The starting design is a 121-residue nanobody set against a mostly helical patch of an HS6-type ribosomal protein (S12/L30/L7a) from Clostridium. Every structure and binding effect described here is a computer prediction, not a measurement.

Target sequence: MEKDKFLKFLGLVKKSGRLKEGYNKCEETIKAGNSELVIISVDASLNTKDKFNTYASRFHTEIIEHFTKEELGTALGRPEINILCITDKNMSKKLLELWQKKI

Starting nanobody: QVQLQESGGGLVQAGGSLRLSCAASGRLSRFPAVGWYRQAPGKERELVATIIGFGFPSYADSVRGRFTIARDNAKNTVYLQMNSLNPEDTAVYYCNAARFLRGSTSMIDYWGQGTQVTVSS

Computed backbone of the complex, before any changes:
């Protein structure tokens, strides 16, 4: 896994203004049909994971669950974060490519 | 380290066009993200356009379809083509370049001093 490349690109997505951060903003974005990719930490509660997996299925949005809340947070200049949404199709495709190449 | 210097600002009538340039004193290729921000009087600085590498441009909704960002690493220059300008585009425009700190996912930003764009009605 080249976690470093994935997490660095995630930080660039934030810099470009195409990253929504946190439960409420991500829920709003997914329900509006504006989310291209969801990232959820392994540390999120079971209820939160179930809810966002349901949203991802309903809105045909890809979801990634692999990183700790601290790994995600540090990449974004925060101590931690559990839920992220990417709103750009091409940036989401790049993140998915980086994820798939790391298997 | 890089120093950024904007140029190309000025006074233009509504509907007009301007092209901003940002000259970098060092290798712009070391910066995965470059962009343009603006700050109007009494407002906070806002993102206008970014580009990650060469293939991932992003624009604020208020400028989408009117503005185009480009980077030319050979000339160490970032451009912002601004078309169909309206008075709401009046602001100081700042060039930005961002790179990662060594061994980290943390980034550092470098800023130009800004160039004034004034759009008269």
């Amino acid at each position: 896994m080249e976690k470093d490349k994935f997490l660095k690109f995630l930080g660039l997505v934030k810099k470009s203004g195409r990253l929504k951060e946190g439960y409420n903003k991500c829920e709003e974005t997914i329900k509006a049909g504006n989310s291209e990719l969801v990232i959820i930490s392994v540390d999120a509660s079971l209820n939160t994971k179930d809810k966002f997996n349901t949203y991802a299925s309903r809105f045909h949005t890809e979801i990634i669950e692999h990183f700790t809340k601290e790994e995600l947070g540090t990449a974004l200049g925060r101590p931690e974060i559990n839920i992220l949404c990417i709103t750009d199709k091409n940036m989401s495709k790049k993140l998915l490519e980086l994820w798939q190449k790391k298997i | 380290q890089v120093q950024l210097q904007e140029s190309g600002g000025g006074l233009v009538q509504a509907g007009g066009s301007l092209r901003l340039s940002c000259a970098a004193s060092g290798r712009l290729s070391r910066f995965p993200a470059v962009g343009w921000y603006r700050q109007a009087p009494g407002k906070e600085r806002e993102l206008v356009a970014t580009i990650i590498g060469f293939g991932f441009p992003s624009y604020a909704d208020s400028v989408r379809g009117r503005f185009t960002i480009a980077r030319d690493n050979a000339k160490n220059t970032v451009y912002l083509q601004m078309n169909s300008l309206n008075p709401e585009d009046t602001a100081v425009y700042y060039c930005n370049a961002a790179r990662f700190l060594r061994g980290s996912t943390s980034m550092i930003d470098y800023w130009g001093q800004g160039t004034q764009v004034t759009v008269s009605s």

Residues are numbered sequentially along each chain, not by an antibody scheme. The nanobody's I52 and F56, in CDR2, cover a greasy surface formed by the target's F9, L12 and M91. Its P32 in CDR1, and F100 and M107 in CDR3, also gather around target L12. On the polar side, the binder's Y37, N96 and D109 hold target K15, while its S58 and Y59 hydrogen-bond to target R18. This design is the current lead until a candidate beats it.

## Candidate 1

What happens with V34->Y in CDR1, S58->N in CDR2, and T105->S and M107->P in CDR3?

Result: The candidate is far less likely to bind, by the model, and has no reliable pose. In the lead, binder S58 hydrogen-bonds to target S16 and R18, and binder M107 lies against target L12 and K15. Proline may distort CDR3, but any of the replacements could be responsible.

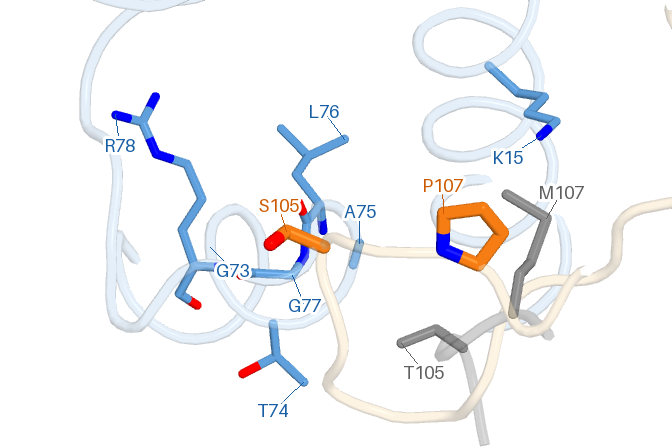
T105->S and M107->P overlaid on the lead's pose near target K15 and A75, with old side chains gray, new ones orange and target residues blue. Only one of the repeated predictions is pictured each time, with dashes for its possible hydrogen bonds; the text follows the consensus of the predictions, so the two can differ.

## Candidate 2

How does the design respond to I52->T in CDR2 and N96->Y at the base of CDR3?

Result: Binding becomes much less likely, and the model cannot place the nanobody with confidence. Threonine puts a hydroxyl where isoleucine meets the target's hydrophobic F9, L12 and M91. Tyrosine may be too large to reproduce asparagine's hydrogen bond to target K15.

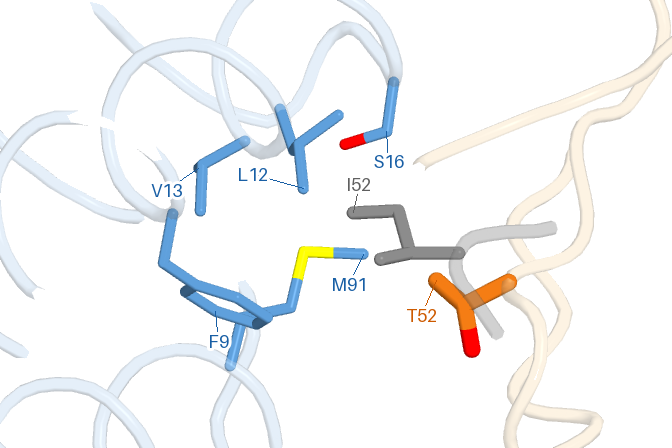
I52->T overlaid on the lead's pose, with target F9, L12 and M91.

## Candidate 3

What about Y59->L in CDR2 with F100->M in CDR3?

Result: The model rates this candidate less likely to bind. Binder position 59 keeps its hydrogen bond to target R18, which uses the backbone. Methionine at 100 still meets target K8 but trades L12 for G11, so losing the ring's cover of L12 is a plausible cost.

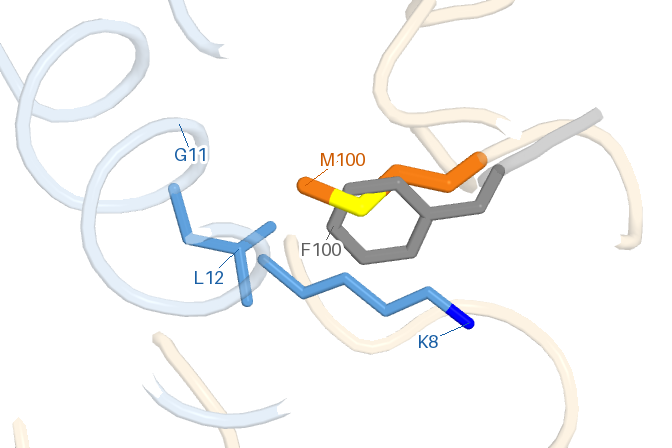
F100->M beside target K8, G11 and L12.

## Candidate 4

What comes of P57->T and S58->N in CDR2, with T105->S and M107->P in CDR3?

Result: Predicted chances of binding fall sharply, and no dependable pose emerges. Binder P57 only grazes target D88 and M91. The other replacements repeat candidate 1, which casts suspicion on that shared set without singling out a member.

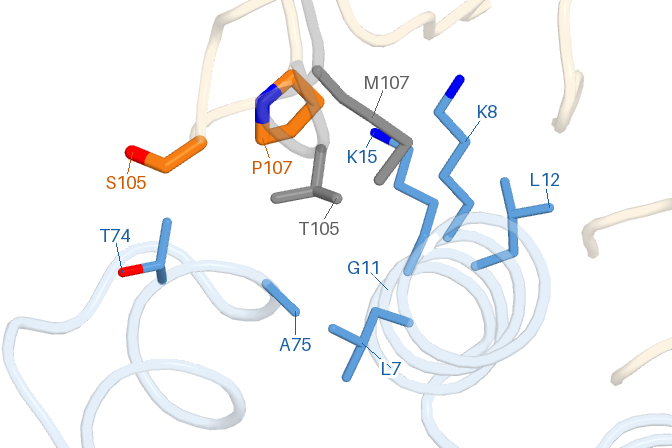
T105->S and M107->P overlaid on the lead's pose, with target K8, L12, K15 and A75.

## Candidate 5

How do P32->A in CDR1 and M107->L in CDR3 fare?

Result: This candidate is more likely to bind, by the model, and becomes the current lead with both replacements. Both new side chains keep contact with target L12. Binder position 107 lets go of target K15, but binder A33 now rests against it, and binder I52 gains target V13 and S16. The more compact side chains may let the loops settle closer.

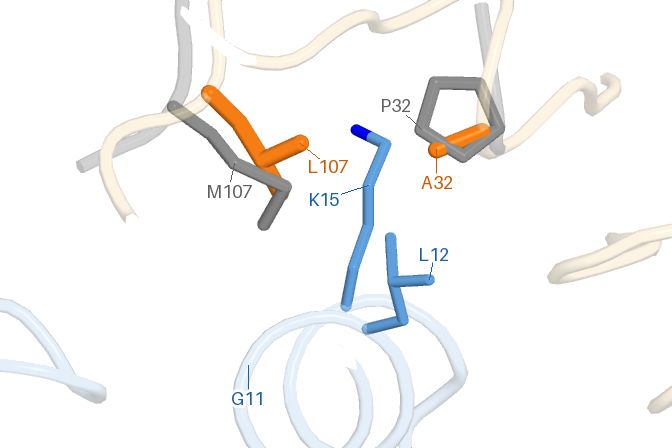
M107->L and P32->A around target G11, L12 and K15.

## Candidate 6

What follows from F56->V in CDR2 and F100->L in CDR3?

Result: The model finds binding far less likely and offers no trustworthy pose. Binder F56 spans target F9, N90, M91 and K94, and binder F100 covers target K8 and L12. The replacements are still hydrophobic, so the reach and flat faces of the rings may be what is missing.

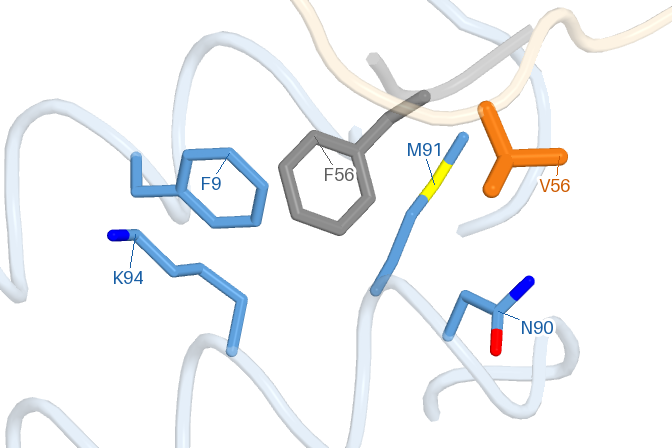
F56->V overlaid on the lead's pose, with target F9, N90, M91 and K94.

## Candidate 7

What is the effect of R30->S in CDR1, G53->L in CDR2, and R102->D and T105->V in CDR3?

Result: The design is more likely to bind, by the model, and the new lead carries all these replacements. Glycine at 53 only brushed target L12, whereas leucine nestles against both F9 and L12. Threonine at 105 met target K8 in the previous lead; valine, similar in shape but nonpolar, adds T74 and A75.

Binder F54 also gains target F9 and K94, and binder S58 sits against target S16, though binder I52 loses target V13. Neither removed arginine had a steady contact, nor do their successors, but shedding positive charge may suit this lysine-rich patch. The credit cannot be divided.

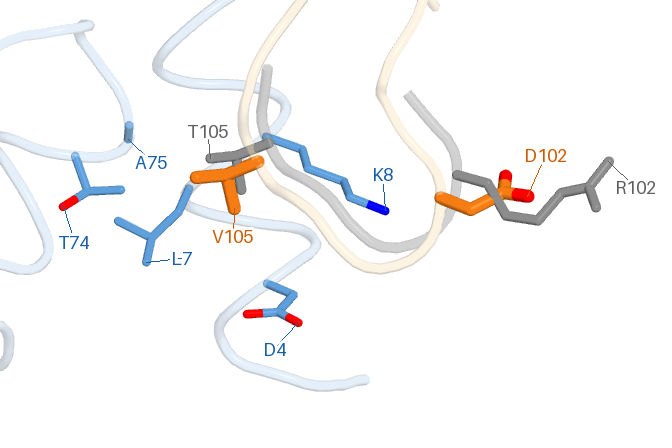
T105->V and R102->D, with target K8, T74 and A75.

## Candidate 8

How do I52->Y and F54->L, both in CDR2, affect the design?

Result: It is much less likely to bind, by the model, and its placement is uncertain. Tyrosine may crowd the space isoleucine fills among target F9, L12 and M91, while leucine removes the ring lying against target F9 and K94.

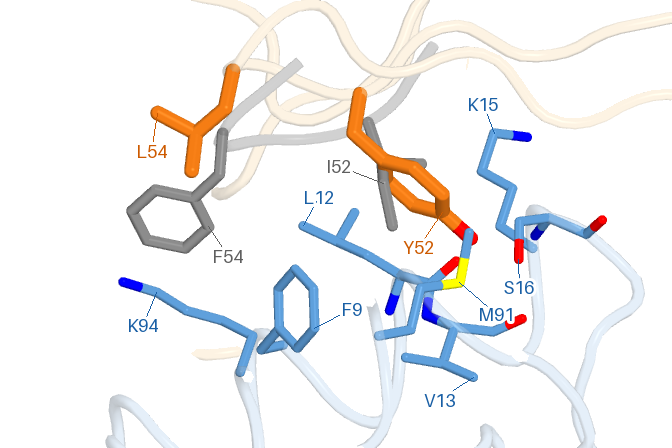
I52->Y and F54->L overlaid on the lead's pose, with target F9, L12, M91 and K94.

## Candidate 9

What if CDR2 takes I52->T and S58->K, and CDR3 takes A98->V and V105->S?

Result: The predicted likelihood of binding drops steeply, with no reliable pose. Binder positions 52 and 105 turn polar at nonpolar contacts, and lysine at 58 brings positive charge toward target R18. Valine also adds bulk where alanine meets target K15.

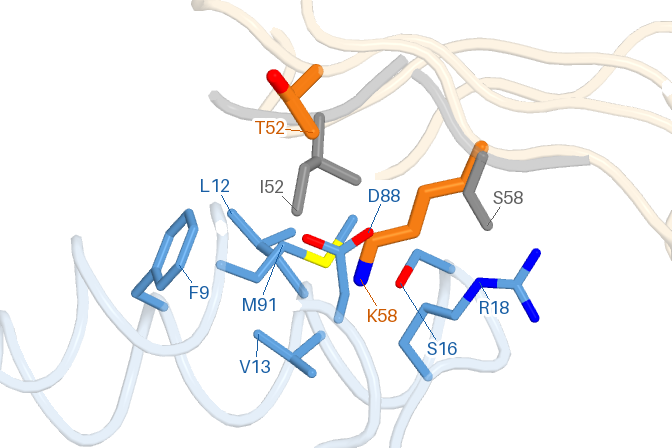
I52->T and S58->K overlaid on the lead's pose, with target L12, S16, R18 and M91.

## Candidate 10

Where do I52->T and L53->G in CDR2, plus R99->Y and V105->S in CDR3, leave the design?

Result: Far less likely to bind, by the model, and without a settled pose. Binder R99 has no steady target contact. The other replacements strip hydrophobic surface from residues facing target F9, L12 and A75, which is the likelier explanation.

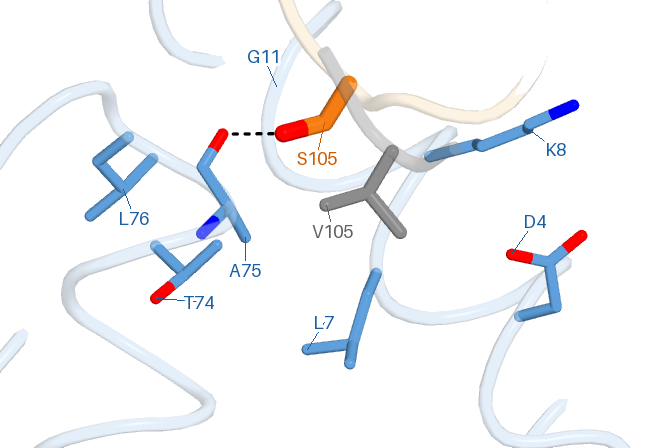
V105->S near target K8, T74 and A75.

## Candidate 11

What does S58->G in CDR2 do alongside A98->D, L101->G and V105->S in CDR3?

Result: The model makes binding much less likely. Binder D98 forms a salt bridge with target K15, but binder D109 loses its own, and binder A33 loses that lysine too. Glycine at 58 gives up the hydrogen bonds to target S16 and R18, and binder T50 slips off S16. Serine at 105 only skims target K8, while position 101 has no steady contact either way. Binder D61 gains a salt bridge to target R18, yet the new charge pairs apparently cannot offset the losses.

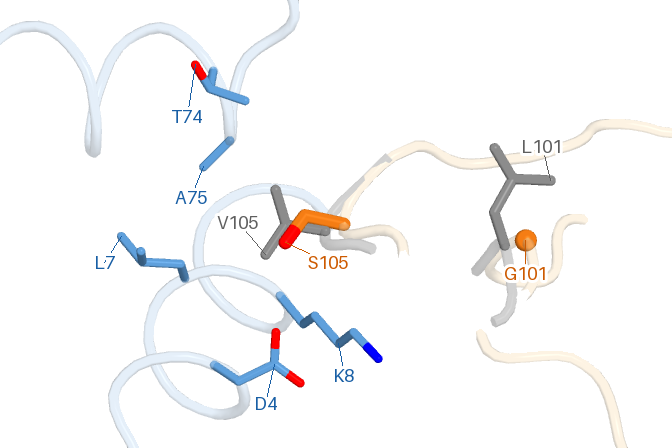
V105->S and L101->G, with target K8, T74 and A75.

## Candidate 12

How about Y59->E in CDR2 and D109->Y in CDR3?

Result: This pair leaves the design far less likely to bind, by the model. The backbone bond from binder position 59 to target R18 survives, and binder D61 gains a salt bridge there. Tyrosine at 109, however, merely leans on target K15 where aspartate paired with its charge, and binder V105 loses target A75. The lost salt bridge is a plausible cause.

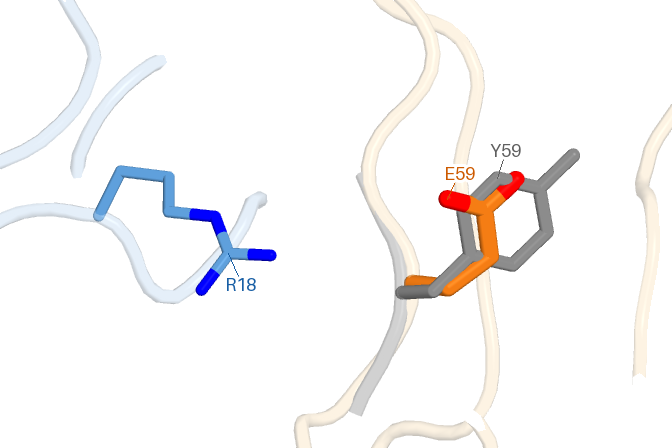
Y59->E beside target R18.

## Candidate 13

What happens when F56->A and P57->L in CDR2 join F100->H and L107->V in CDR3?

Result: Binding is predicted to be far less likely, and the pose is unresolved. Alanine cannot span target F9 through to K94 as the ring does. Polar histidine and shorter valine probably cover target L12 less well, while the replaced proline only brushed target M91.

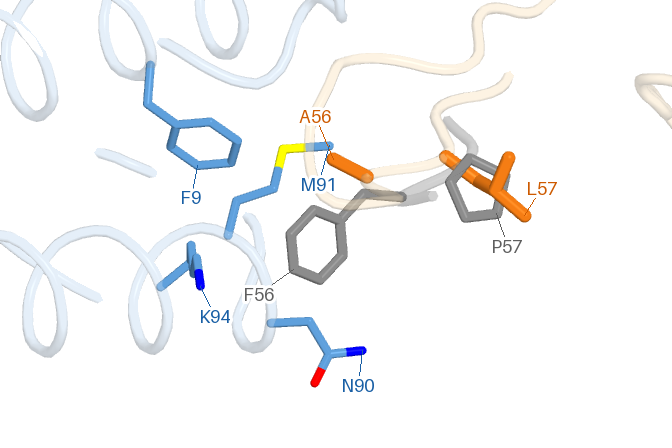
F56->A and P57->L overlaid on the lead's pose, with target F9, N90, M91 and K94.

## Candidate 14

What do A33->L in CDR1, L53->I in CDR2, and S104->R and D109->K in CDR3 bring?

Result: The candidate is much less likely to bind, by the model, with no dependable placement. Lysine at 109 swaps attraction to target K15 for likely repulsion, and arginine at 104 adds positive charge near target K8. Leucine at 33 may crowd target K15, and isoleucine reshapes the contact with target F9 and L12.

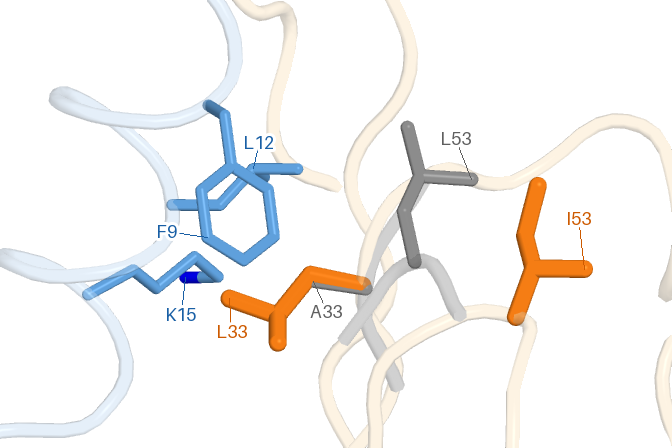
L53->I and A33->L overlaid on the lead's pose, with target F9, L12 and K15.

## Candidate 15

How does the model treat I52->V and S58->I in CDR2, with N96->R and F100->L in CDR3?

Result: It judges binding far less likely and finds no convincing pose. Isoleucine at 58 lacks serine's hydroxyl for hydrogen bonding near target S16 and R18, and arginine at 96 puts like charge beside target K15. The other replacements shrink side chains covering target L12.

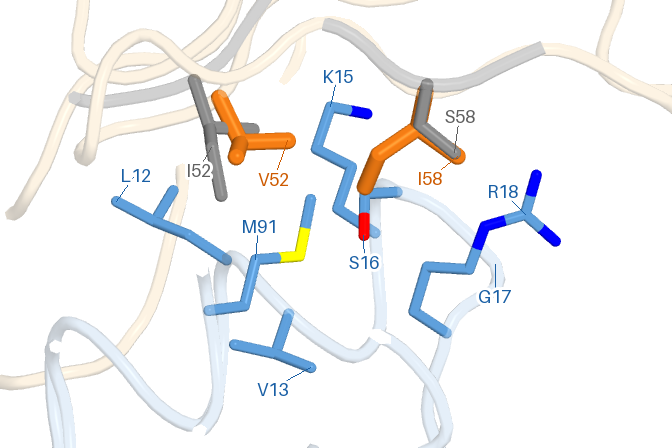
I52->V and S58->I overlaid on the lead's pose, with target L12, S16, R18 and M91.

## Candidate 16

What results from F54->L in CDR2 and V105->S in CDR3?

Result: The design becomes far less likely to bind, by the model. Leucine at 54 makes no steady contact where phenylalanine met target F9 and K94. Serine at 105 loses target T74 and only grazes K8 and A75. Both edges of the interface loosen, and either could account for the drop.

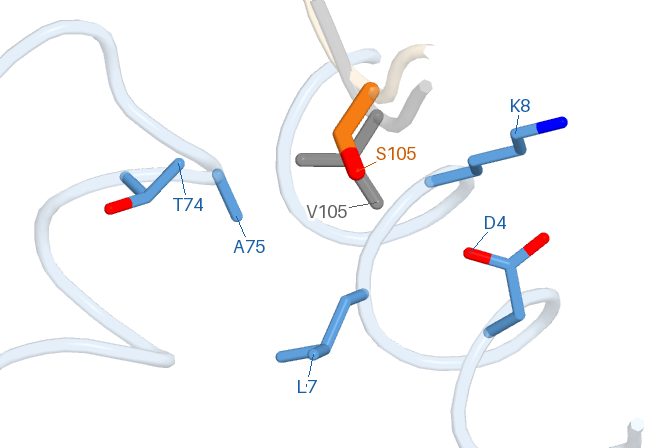
V105->S beside target K8, T74 and A75.

## Candidate 17

How do S104->L and D109->A, both in CDR3, turn out?

Result: Predicted binding is much less likely, with no reliable pose. Binder S104 hardly reaches target K8, whereas binder D109 holds a salt bridge to target K15 that alanine cannot make. That loss is the more obvious suspect, although it is not tested alone.

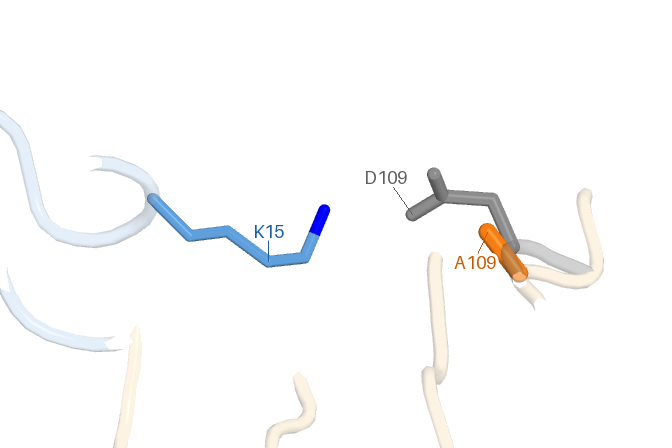
D109->A overlaid on the lead's pose, next to target K15.

## Candidate 18

What about L53->I, F56->G and Y59->R in CDR2, together with D109->R in CDR3?

Result: By the model, this candidate is far less likely to bind, and its position is uncertain. Glycine removes the ring over target F9 and M91, and isoleucine alters the neighboring contact. The new arginines sit by target R18 and K15, where they would probably be repelled.

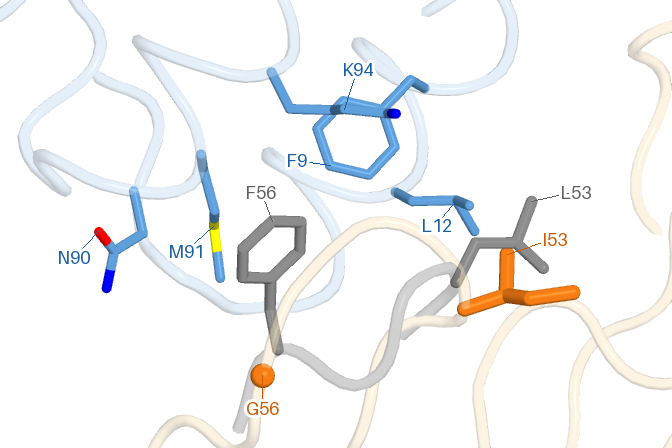
F56->G and L53->I overlaid on the lead's pose, with target F9, L12, M91 and K94.

## Candidate 19

What is the outcome of F54->Y in CDR2 with N96->R, S104->Y and D109->E in CDR3?

Result: The model again finds binding far less likely and cannot settle on a pose. Tyrosine at 54 keeps a ring for target F9 and K94, and glutamate keeps a negative charge for target K15. Arginine at 96, near that same lysine, is a likelier problem, though bulk at 104 or the subtler changes could also matter.

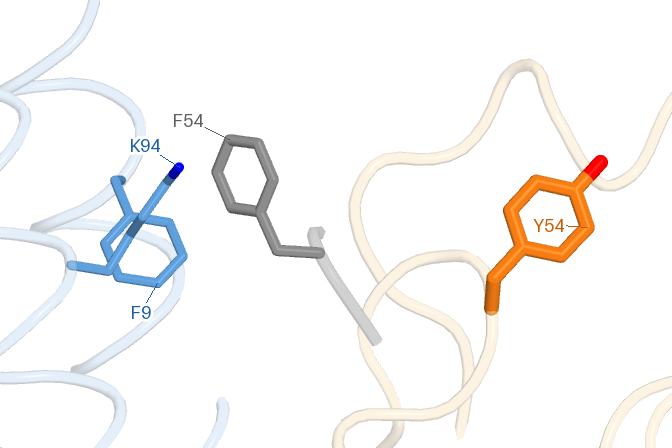
F54->Y overlaid on the lead's pose, with target F9 and K94.

## The final design

The best design is candidate 7, which carries R30->S, P32->A, G53->L, R102->D, T105->V and M107->L. By the model, it is far more likely to bind than the starting nanobody, and its interface is predicted with confidence.

Final nanobody: QVQLQESGGGLVQAGGSLRLSCAASGRLSSFAAVGWYRQAPGKERELVATIILFGFPSYADSVRGRFTIARDNAKNTVYLQMNSLNPEDTAVYYCNAARFLDGSVSLIDYWGQGTQVTVSS

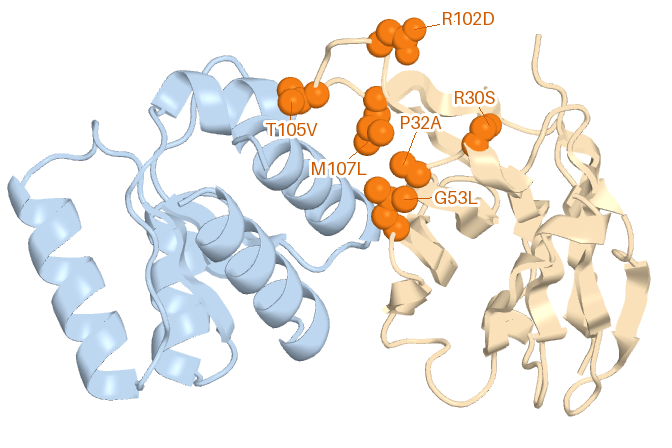
The final complex, with the target pale blue, the binder pale orange and side chains that differ from the start as orange spheres.

## What this target wants

Every candidate combines replacements, so preferences at single positions are inferences. The predictions favor broad hydrophobic cover of target F9, L12 and M91. The binder supplies it with aliphatic I52, L53 and L107, a small A32, and aromatic rings at 54, 56 and 100. Its nonpolar V105 extends the interface to target K8, T74 and A75.

At target K15, the predictions favor a negative partner in binder D109, hydrogen bonds from Y37 and N96, and small alanines at 33 and 98. Near target S16 and R18, they favor a small hydrogen-bonding serine at binder position 58, backed by L47, T50 and the backbone of Y59.

The changes to avoid, by these predictions, are shrinking the binder's aromatic rings, putting polar residues at 52 or 105, giving up the salt bridge from 109, and adding positive charge near target K15 or R18.